The antibody covered a surface of a bacterial KTSC domain-containing protein made up of strands bearing aromatic and charged side chains, the loops beside them and part of a helix. All structures and changes in binding described here came from calculation, not from experiment.

Target sequence: MEMISVNSSHIEAIGYDEDKAVLIIEFLSGAAYEYYDIPSYMFDELMSADSKGTYANENLYKRLGQSRIR

Starting antibody Fv: VH: EVQLVESGPALVKPTQTLTLTCSFSGFSLSTDAVAVSWIRQPPGKALEWLALIETFSAPDYITYSSSLKTRLTISKDTSKSQVVLTMTNMDPVDTATYYCARLEGLGGYRSVAFALWGRGTLVTVSS VL: QPVLTQPPSASGTPGQRVTISCSGSSSNFGDYAVSWYQQVPGTAPKLLIYGNSNRPSGVPDRFSGSKSATSASLAISGLQSEDEADYYCAAADHTSGAIMVFGGGTKLTVL

Folding the sequences together gives this model.
Amino acid sequence: MEMISVNSSHIEAIGYDEDKAVLIIEFLSGAAYEYYDIPSYMFDELMSADSKGTYANENLYKRLGQSRIR
Amino acid sequence: EVQLVESGPALVKPTQTLTLTCSFSGFSLSTDAVAVSWIRQPPGKALEWLALIETFSAPDYITYSSSLKTRLTISKDTSKSQVVLTMTNMDPVDTATYYCARLEGLGGYRSVAFALWGRGTLVTVSS
Amino acid sequence: QPVLTQPPSASGTPGQRVTISCSGSSSNFGDYAVSWYQQVPGTAPKLLIYGNSNRPSGVPDRFSGSKSATSASLAISGLQSEDEADYYCAAADHTSGAIMVFGGGTKLTVL
């Protein structure tokens, strides 16, 4: 999976696997999480958001269906 | 500018429960997320890591020092932009300055450090 | 829980180079990245070195760090009186979910 570096208060990089609908976020803390059942339009909204951190906090971190992978 | 400030009682009696608060300024947990630890230092002694909370998931991801985990609870209060540590059954050996600090992965995926510290709050446990 | 061992004290005169060691007890210490903290008495710790050898903005280049499979080292060249402080190494145990471990600390005296 290709990870895309971003400019954020707490996010280092974001990756997306459209076939599996899995989004991965690597955090500035060194942790990484997988978020499941993420449709491609949510990835597009995240990557185009003025604040990726705020978008993720409102739309990803509060969902069930994630795992800490690192 | 982001700042962390610890608050809590300066004096606690043995057996009581300590509650400490780490307050953020220049940063809001309603719009952002964080990885924060509590670290303590008894007078004249070494730093000791206590707990970590990460707010990148529901529920929050939490780890504790293995030797103290039965006495510790860490949580967040999103509306107040605070992280809270509770430590039960306090003893005079728990007298220490308690710090909160933000964890950052500054040198790549496995490189982590505490780049931002609060000033600390001294808690004395005495009869 | 892993143990990081530091000498309890170190000393030097102004202008000298001093090194402070940090030894890991864990067989996988080589996989950890080490950070170093300076603590002036009565103040909070301050990050000096992260990722074994990187300096944050504002830390003078006379502070340097290095790491091997079994130990890490902080070097202070051109020692100054304001360098008198306690120094701690720390490492993350990523196998246990980002548990951070501190060394016992080294009190540096500038003579």

Residues are numbered sequentially along each chain. At the start, CDR-H1 lay against target Ser9, His10, Thr54 and Asn57, CDR-H2 met the region around target Tyr33, Tyr61 and Arg68, and CDR-H3 reached target Leu28 and Arg70.

The first mutant, heavy Ser57Ala, was predicted to bind worse than the starting antibody, which remained the working design. This CDR-H2 serine had rested against target Tyr33 and Gln66. Alanine gave no reliable model of the complex, so the missing hydroxyl may have mattered, although the contacts did not show how.

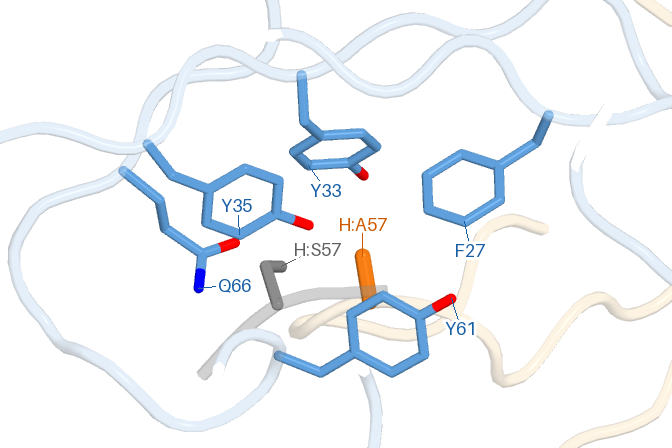
Heavy Ser57Ala, with the old side chain in gray, the new one in orange and target residues, including Tyr33 and Gln66, in blue. The close-ups each come from a single predicted structure, whose polar contacts are dashed; a bond that most other predictions lack is treated as absent in the text.

With heavy Gly105Leu in CDR-H3, predicted affinity rose, and the mutant became the working design. Glycine had formed a backbone hydrogen bond with target Leu28. In a shifted pose, leucine bonded through its backbone to that of target Ser9 and lay against Ser9, His10, Ile11, Glu12 and Leu28. The larger side chain probably buried more surface, though CDR-H1 contacts also rearranged.

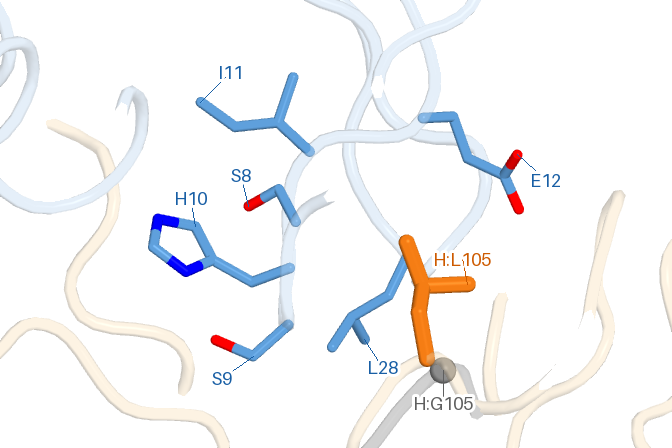
Heavy Gly105Leu in superposed models, with target Ser9, His10, Ile11, Glu12 and Leu28.

The neighboring mutation heavy Glu104Gly was favored by the calculation and was kept. Glutamate had only grazed target Ser9 and Leu28, and glycine made similarly faint contact with Leu28 and Ser29. The pose moved again, restoring the original CDR-H1 hydrogen bonds to target Ser9, Thr54 and Asn57. Removing an unpaired charge or freeing the backbone may have let the loops settle.

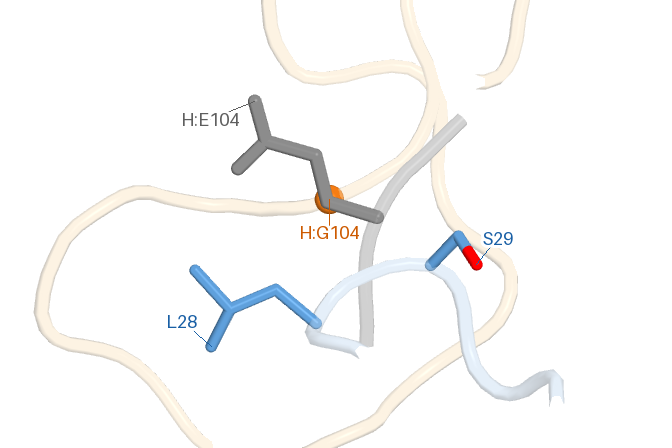
Heavy Glu104Gly in superposed models, beside target Leu28 and Ser29.

Heavy Arg110Tyr underperformed the working design in silico and was dropped. The CDR-H3 arginine had formed salt bridges with target Glu12 and Glu26 and touched Gly30, despite lying near the positive charge of target Arg70. Tyrosine still met both glutamates and hydrogen-bonded to Glu26, but a neutral ring apparently could not replace the charge pairing.

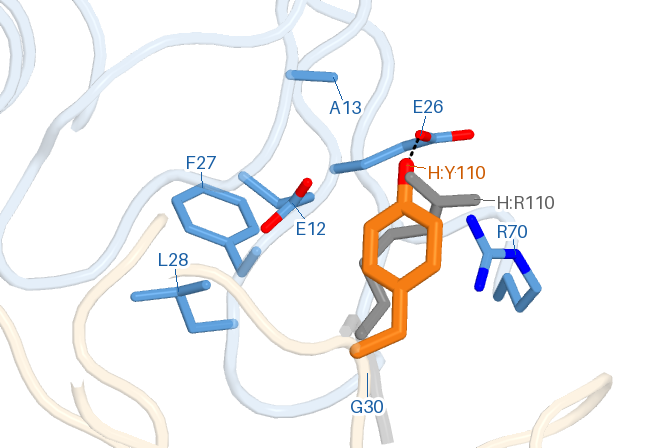
Heavy Arg110Tyr among target Glu12, Glu26, Gly30 and Arg70.

Heavy Ser57Thr was predicted to be strongly deleterious, so serine stayed. Threonine preserved the contacts with target Tyr33 and Gln66 and even added a hydrogen bond to Gln66, while heavy Ser111 lost its backbone bond to target Leu28. Together with the alanine result, this suggested a site suited to a small hydroxyl side chain without a branch.

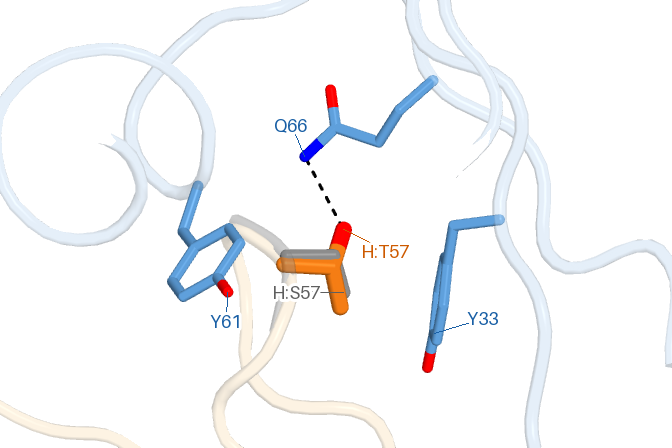
Heavy Ser57Thr with target Tyr33, Tyr61 and Gln66.

Predicted affinity fell sharply with heavy Glu54His in CDR-H2, which was discarded. Glutamate had made a hydrogen bond to target Tyr33 and a salt bridge with Arg68. The mutant could not be placed with confidence, but a bulkier, largely neutral histidine would be unlikely to fill both roles.

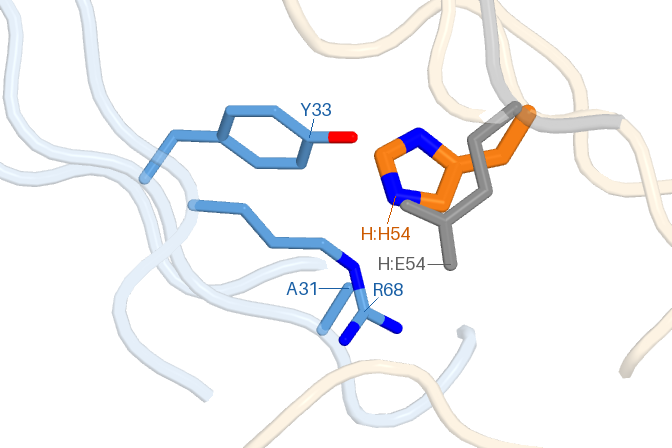
Heavy Glu54His in superposed models, near target Ala31, Tyr33 and Arg68.

Heavy Leu106Lys in CDR-H3 was predicted to bind better and joined the working design. Leucine had leaned on target Ser9, whereas lysine hydrogen-bonded to the backbone of target Val6. Meanwhile heavy Tyr109 came against target Glu12, heavy Arg110 lost its salt bridge there, and heavy Ser111 lost its bond to target Leu28. A long, flexible donor may have suited this target loop well enough to offset those losses.

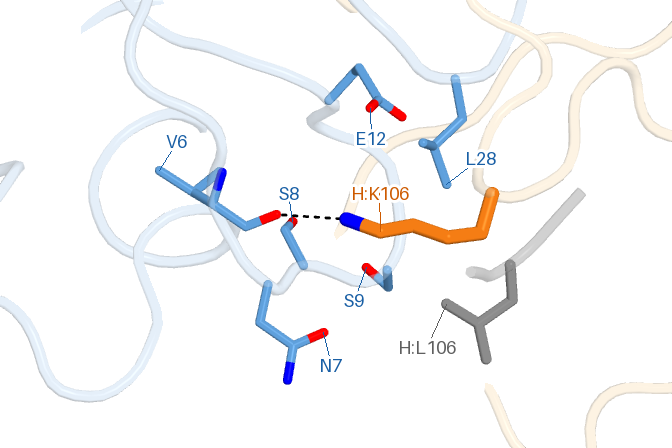
Heavy Leu106Lys alongside target Val6, Asn7, Ser8 and Ser9.

Heavy Val112Ala was predicted to be neutral and was not retained. Either side chain at this CDR-H3 position merely brushed target Ser29, which probably explained the tolerance. A new hydrogen bond from the heavy Gly107 backbone to target Glu12 brought no evident net gain.

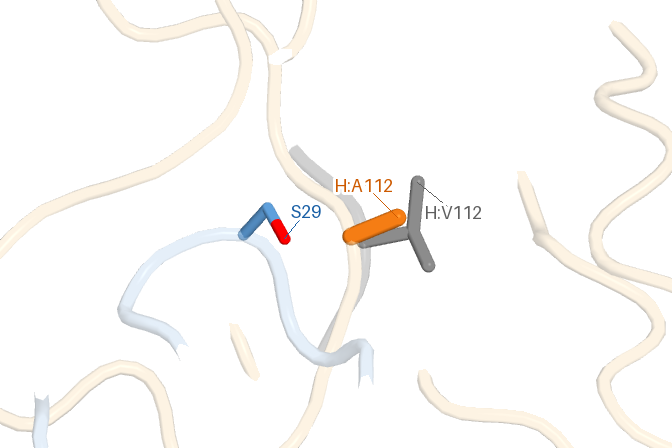
Heavy Val112Ala next to target Ser29.

The calculation strongly disfavored heavy Phe56Ser, leaving the working design unchanged. This CDR-H2 phenylalanine had nestled among target His10, Phe27, Tyr33 and Tyr61, with its backbone hydrogen-bonded to Tyr35. Serine yielded no dependable pose, plausibly because a small polar group could not fill that aromatic pocket.

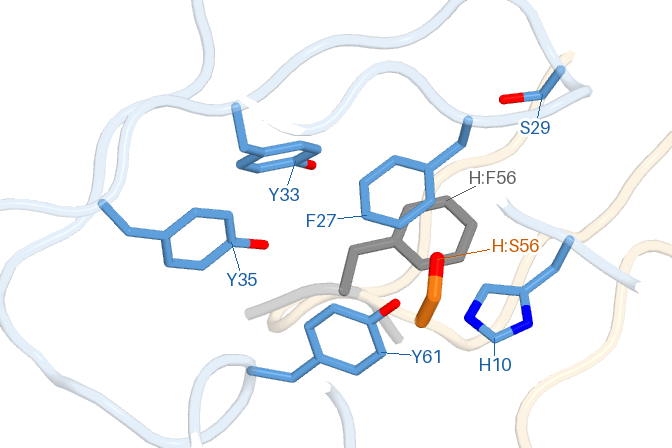
Heavy Phe56Ser with target His10, Phe27, Tyr33 and Tyr61.

Light Gly97Asp in CDR-L3 was predicted to bind worse and was set aside. Glycine had been in marginal contact with target Arg68, yet aspartate found no stable partner, despite that opposite charge. The contacts did not explain the decline.

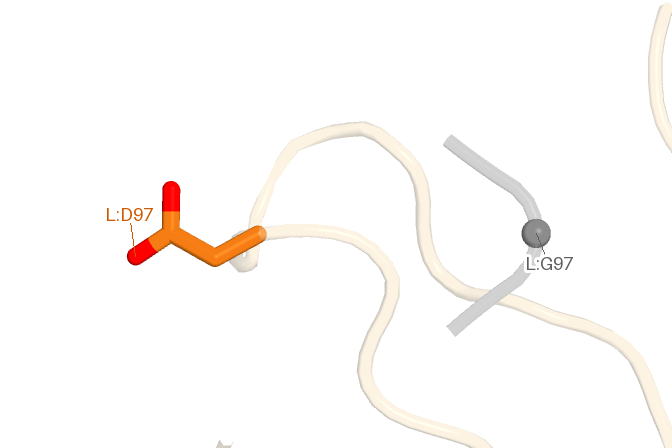
Light Gly97Asp in superposed models, with no target residue near enough to be drawn.

Heavy Phe56Gln underperformed in silico by a wide margin and was not kept. In place of a ring seated among the target's aromatic residues, it offered a flexible amide, and the modelled pose became uncertain. Greater length than serine apparently did not make up for the missing nonpolar surface.

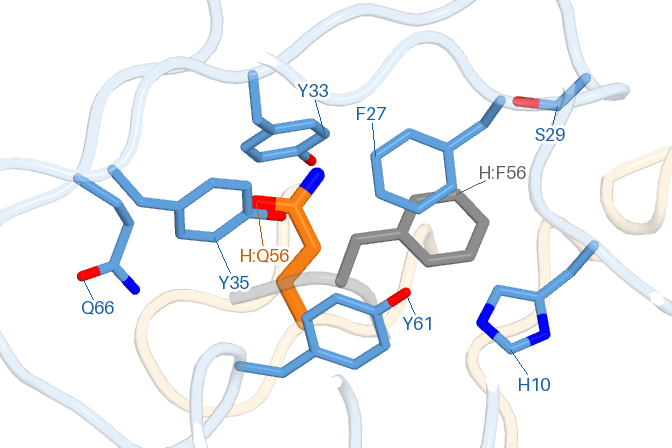
Heavy Phe56Gln in superposed models, with target His10, Phe27, Tyr33 and Tyr61.

For heavy Phe56Val, predicted affinity fell steeply, and phenylalanine remained. Valine still touched target Phe27, Tyr33 and Tyr61 but lost His10 and the backbone bond to Tyr35. Heavy Ser57 gained a hydrogen bond to target Tyr33, but it and heavy Ala58 let go of target Gln66. Hydrophobicity alone seemed insufficient without the ring's size and shape.

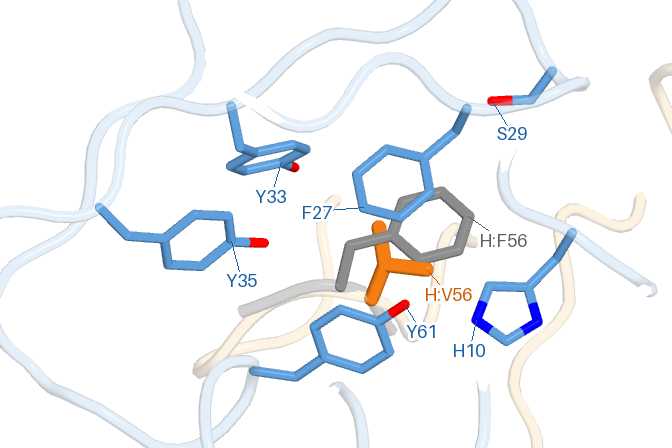
Heavy Phe56Val amid target His10, Phe27, Tyr33, Tyr35 and Tyr61.

Heavy Asp32Thr in CDR-H1 left predicted affinity about the same, and aspartate was retained. Both residues hydrogen-bonded to target Ser9 and His10, suggesting that a short polar side chain mattered more here than a negative charge.

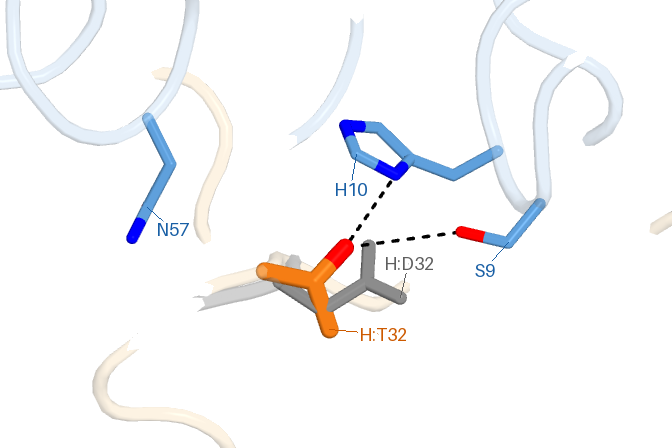
Heavy Asp32Thr near target Ser9, His10 and Asn57.

Heavy Leu103Ile in CDR-H3 was disfavored by the calculation and was not adopted. Both isomers sat against target Ser29, so the contacts offered no explanation. Branching closer to the backbone may have suited the loop less well.

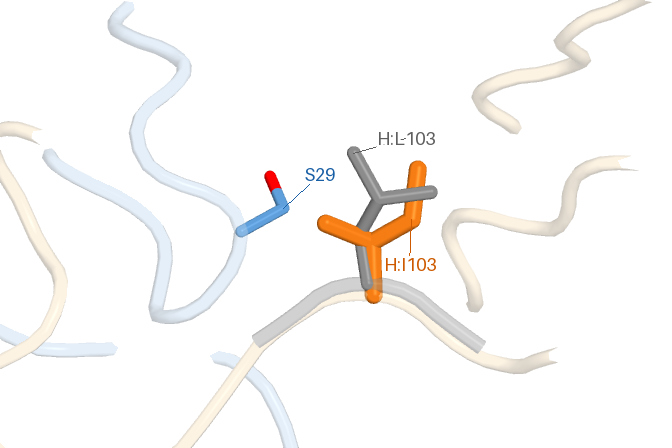
Heavy Leu103Ile beside target Ser29.

Heavy Tyr109Ile performed about as well as the working design in silico and did not replace it. Tyrosine had contacted target Glu12 and Glu26 and hydrogen-bonded to the latter, while isoleucine reached only Glu12. The Glu26 interaction from this CDR-H3 position therefore appeared dispensable.

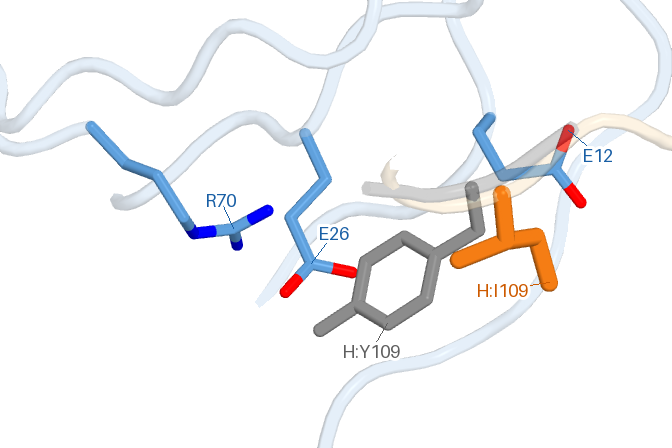
Heavy Tyr109Ile with target Glu12, Glu26 and Arg70.

The best design overall carried heavy Glu104Gly, Gly105Leu and Leu106Lys, all in CDR-H3. It was predicted to bind far better than the starting antibody, with a confidently modelled interface.

Final antibody Fv: VH: EVQLVESGPALVKPTQTLTLTCSFSGFSLSTDAVAVSWIRQPPGKALEWLALIETFSAPDYITYSSSLKTRLTISKDTSKSQVVLTMTNMDPVDTATYYCARLGLKGGYRSVAFALWGRGTLVTVSS VL: QPVLTQPPSASGTPGQRVTISCSGSSSNFGDYAVSWYQQVPGTAPKLLIYGNSNRPSGVPDRFSGSKSATSASLAISGLQSEDEADYYCAAADHTSGAIMVFGGGTKLTVL

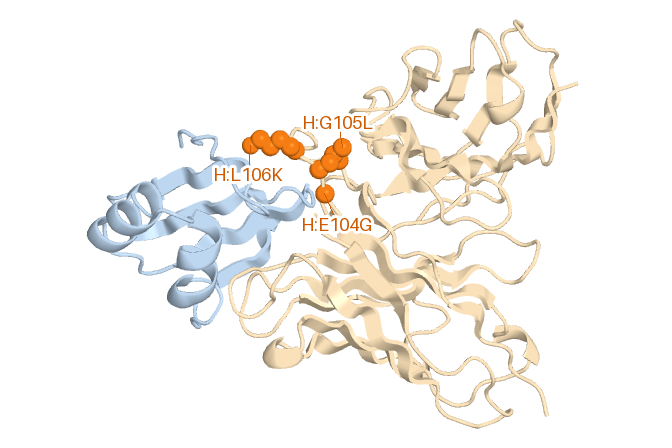
The whole final complex, with the target in pale blue, the antibody in pale orange and the mutated side chains as orange spheres.

Against this target, the predictions favored a binder anchored by CDR-H2: an aromatic ring at heavy 56 for the pocket of target His10, Phe27, Tyr33 and Tyr61, a carboxylate at heavy 54 for target Tyr33 and Arg68, and serine at heavy 57. In CDR-H3 they favored glycine at heavy 104, a nonpolar leucine at heavy 105, and lysine at heavy 106 to reach the backbone of target Val6. Heavy 32 accepted either short polar residue tried, and heavy 109 and 112 tolerated smaller nonpolar ones.

The predictions argued against small or polar replacements at heavy 56, histidine at heavy 54, tyrosine in place of heavy Arg110 and aspartate at light 97. They also disfavored seemingly conservative swaps at heavy 57 and 103, even when the local contacts survived.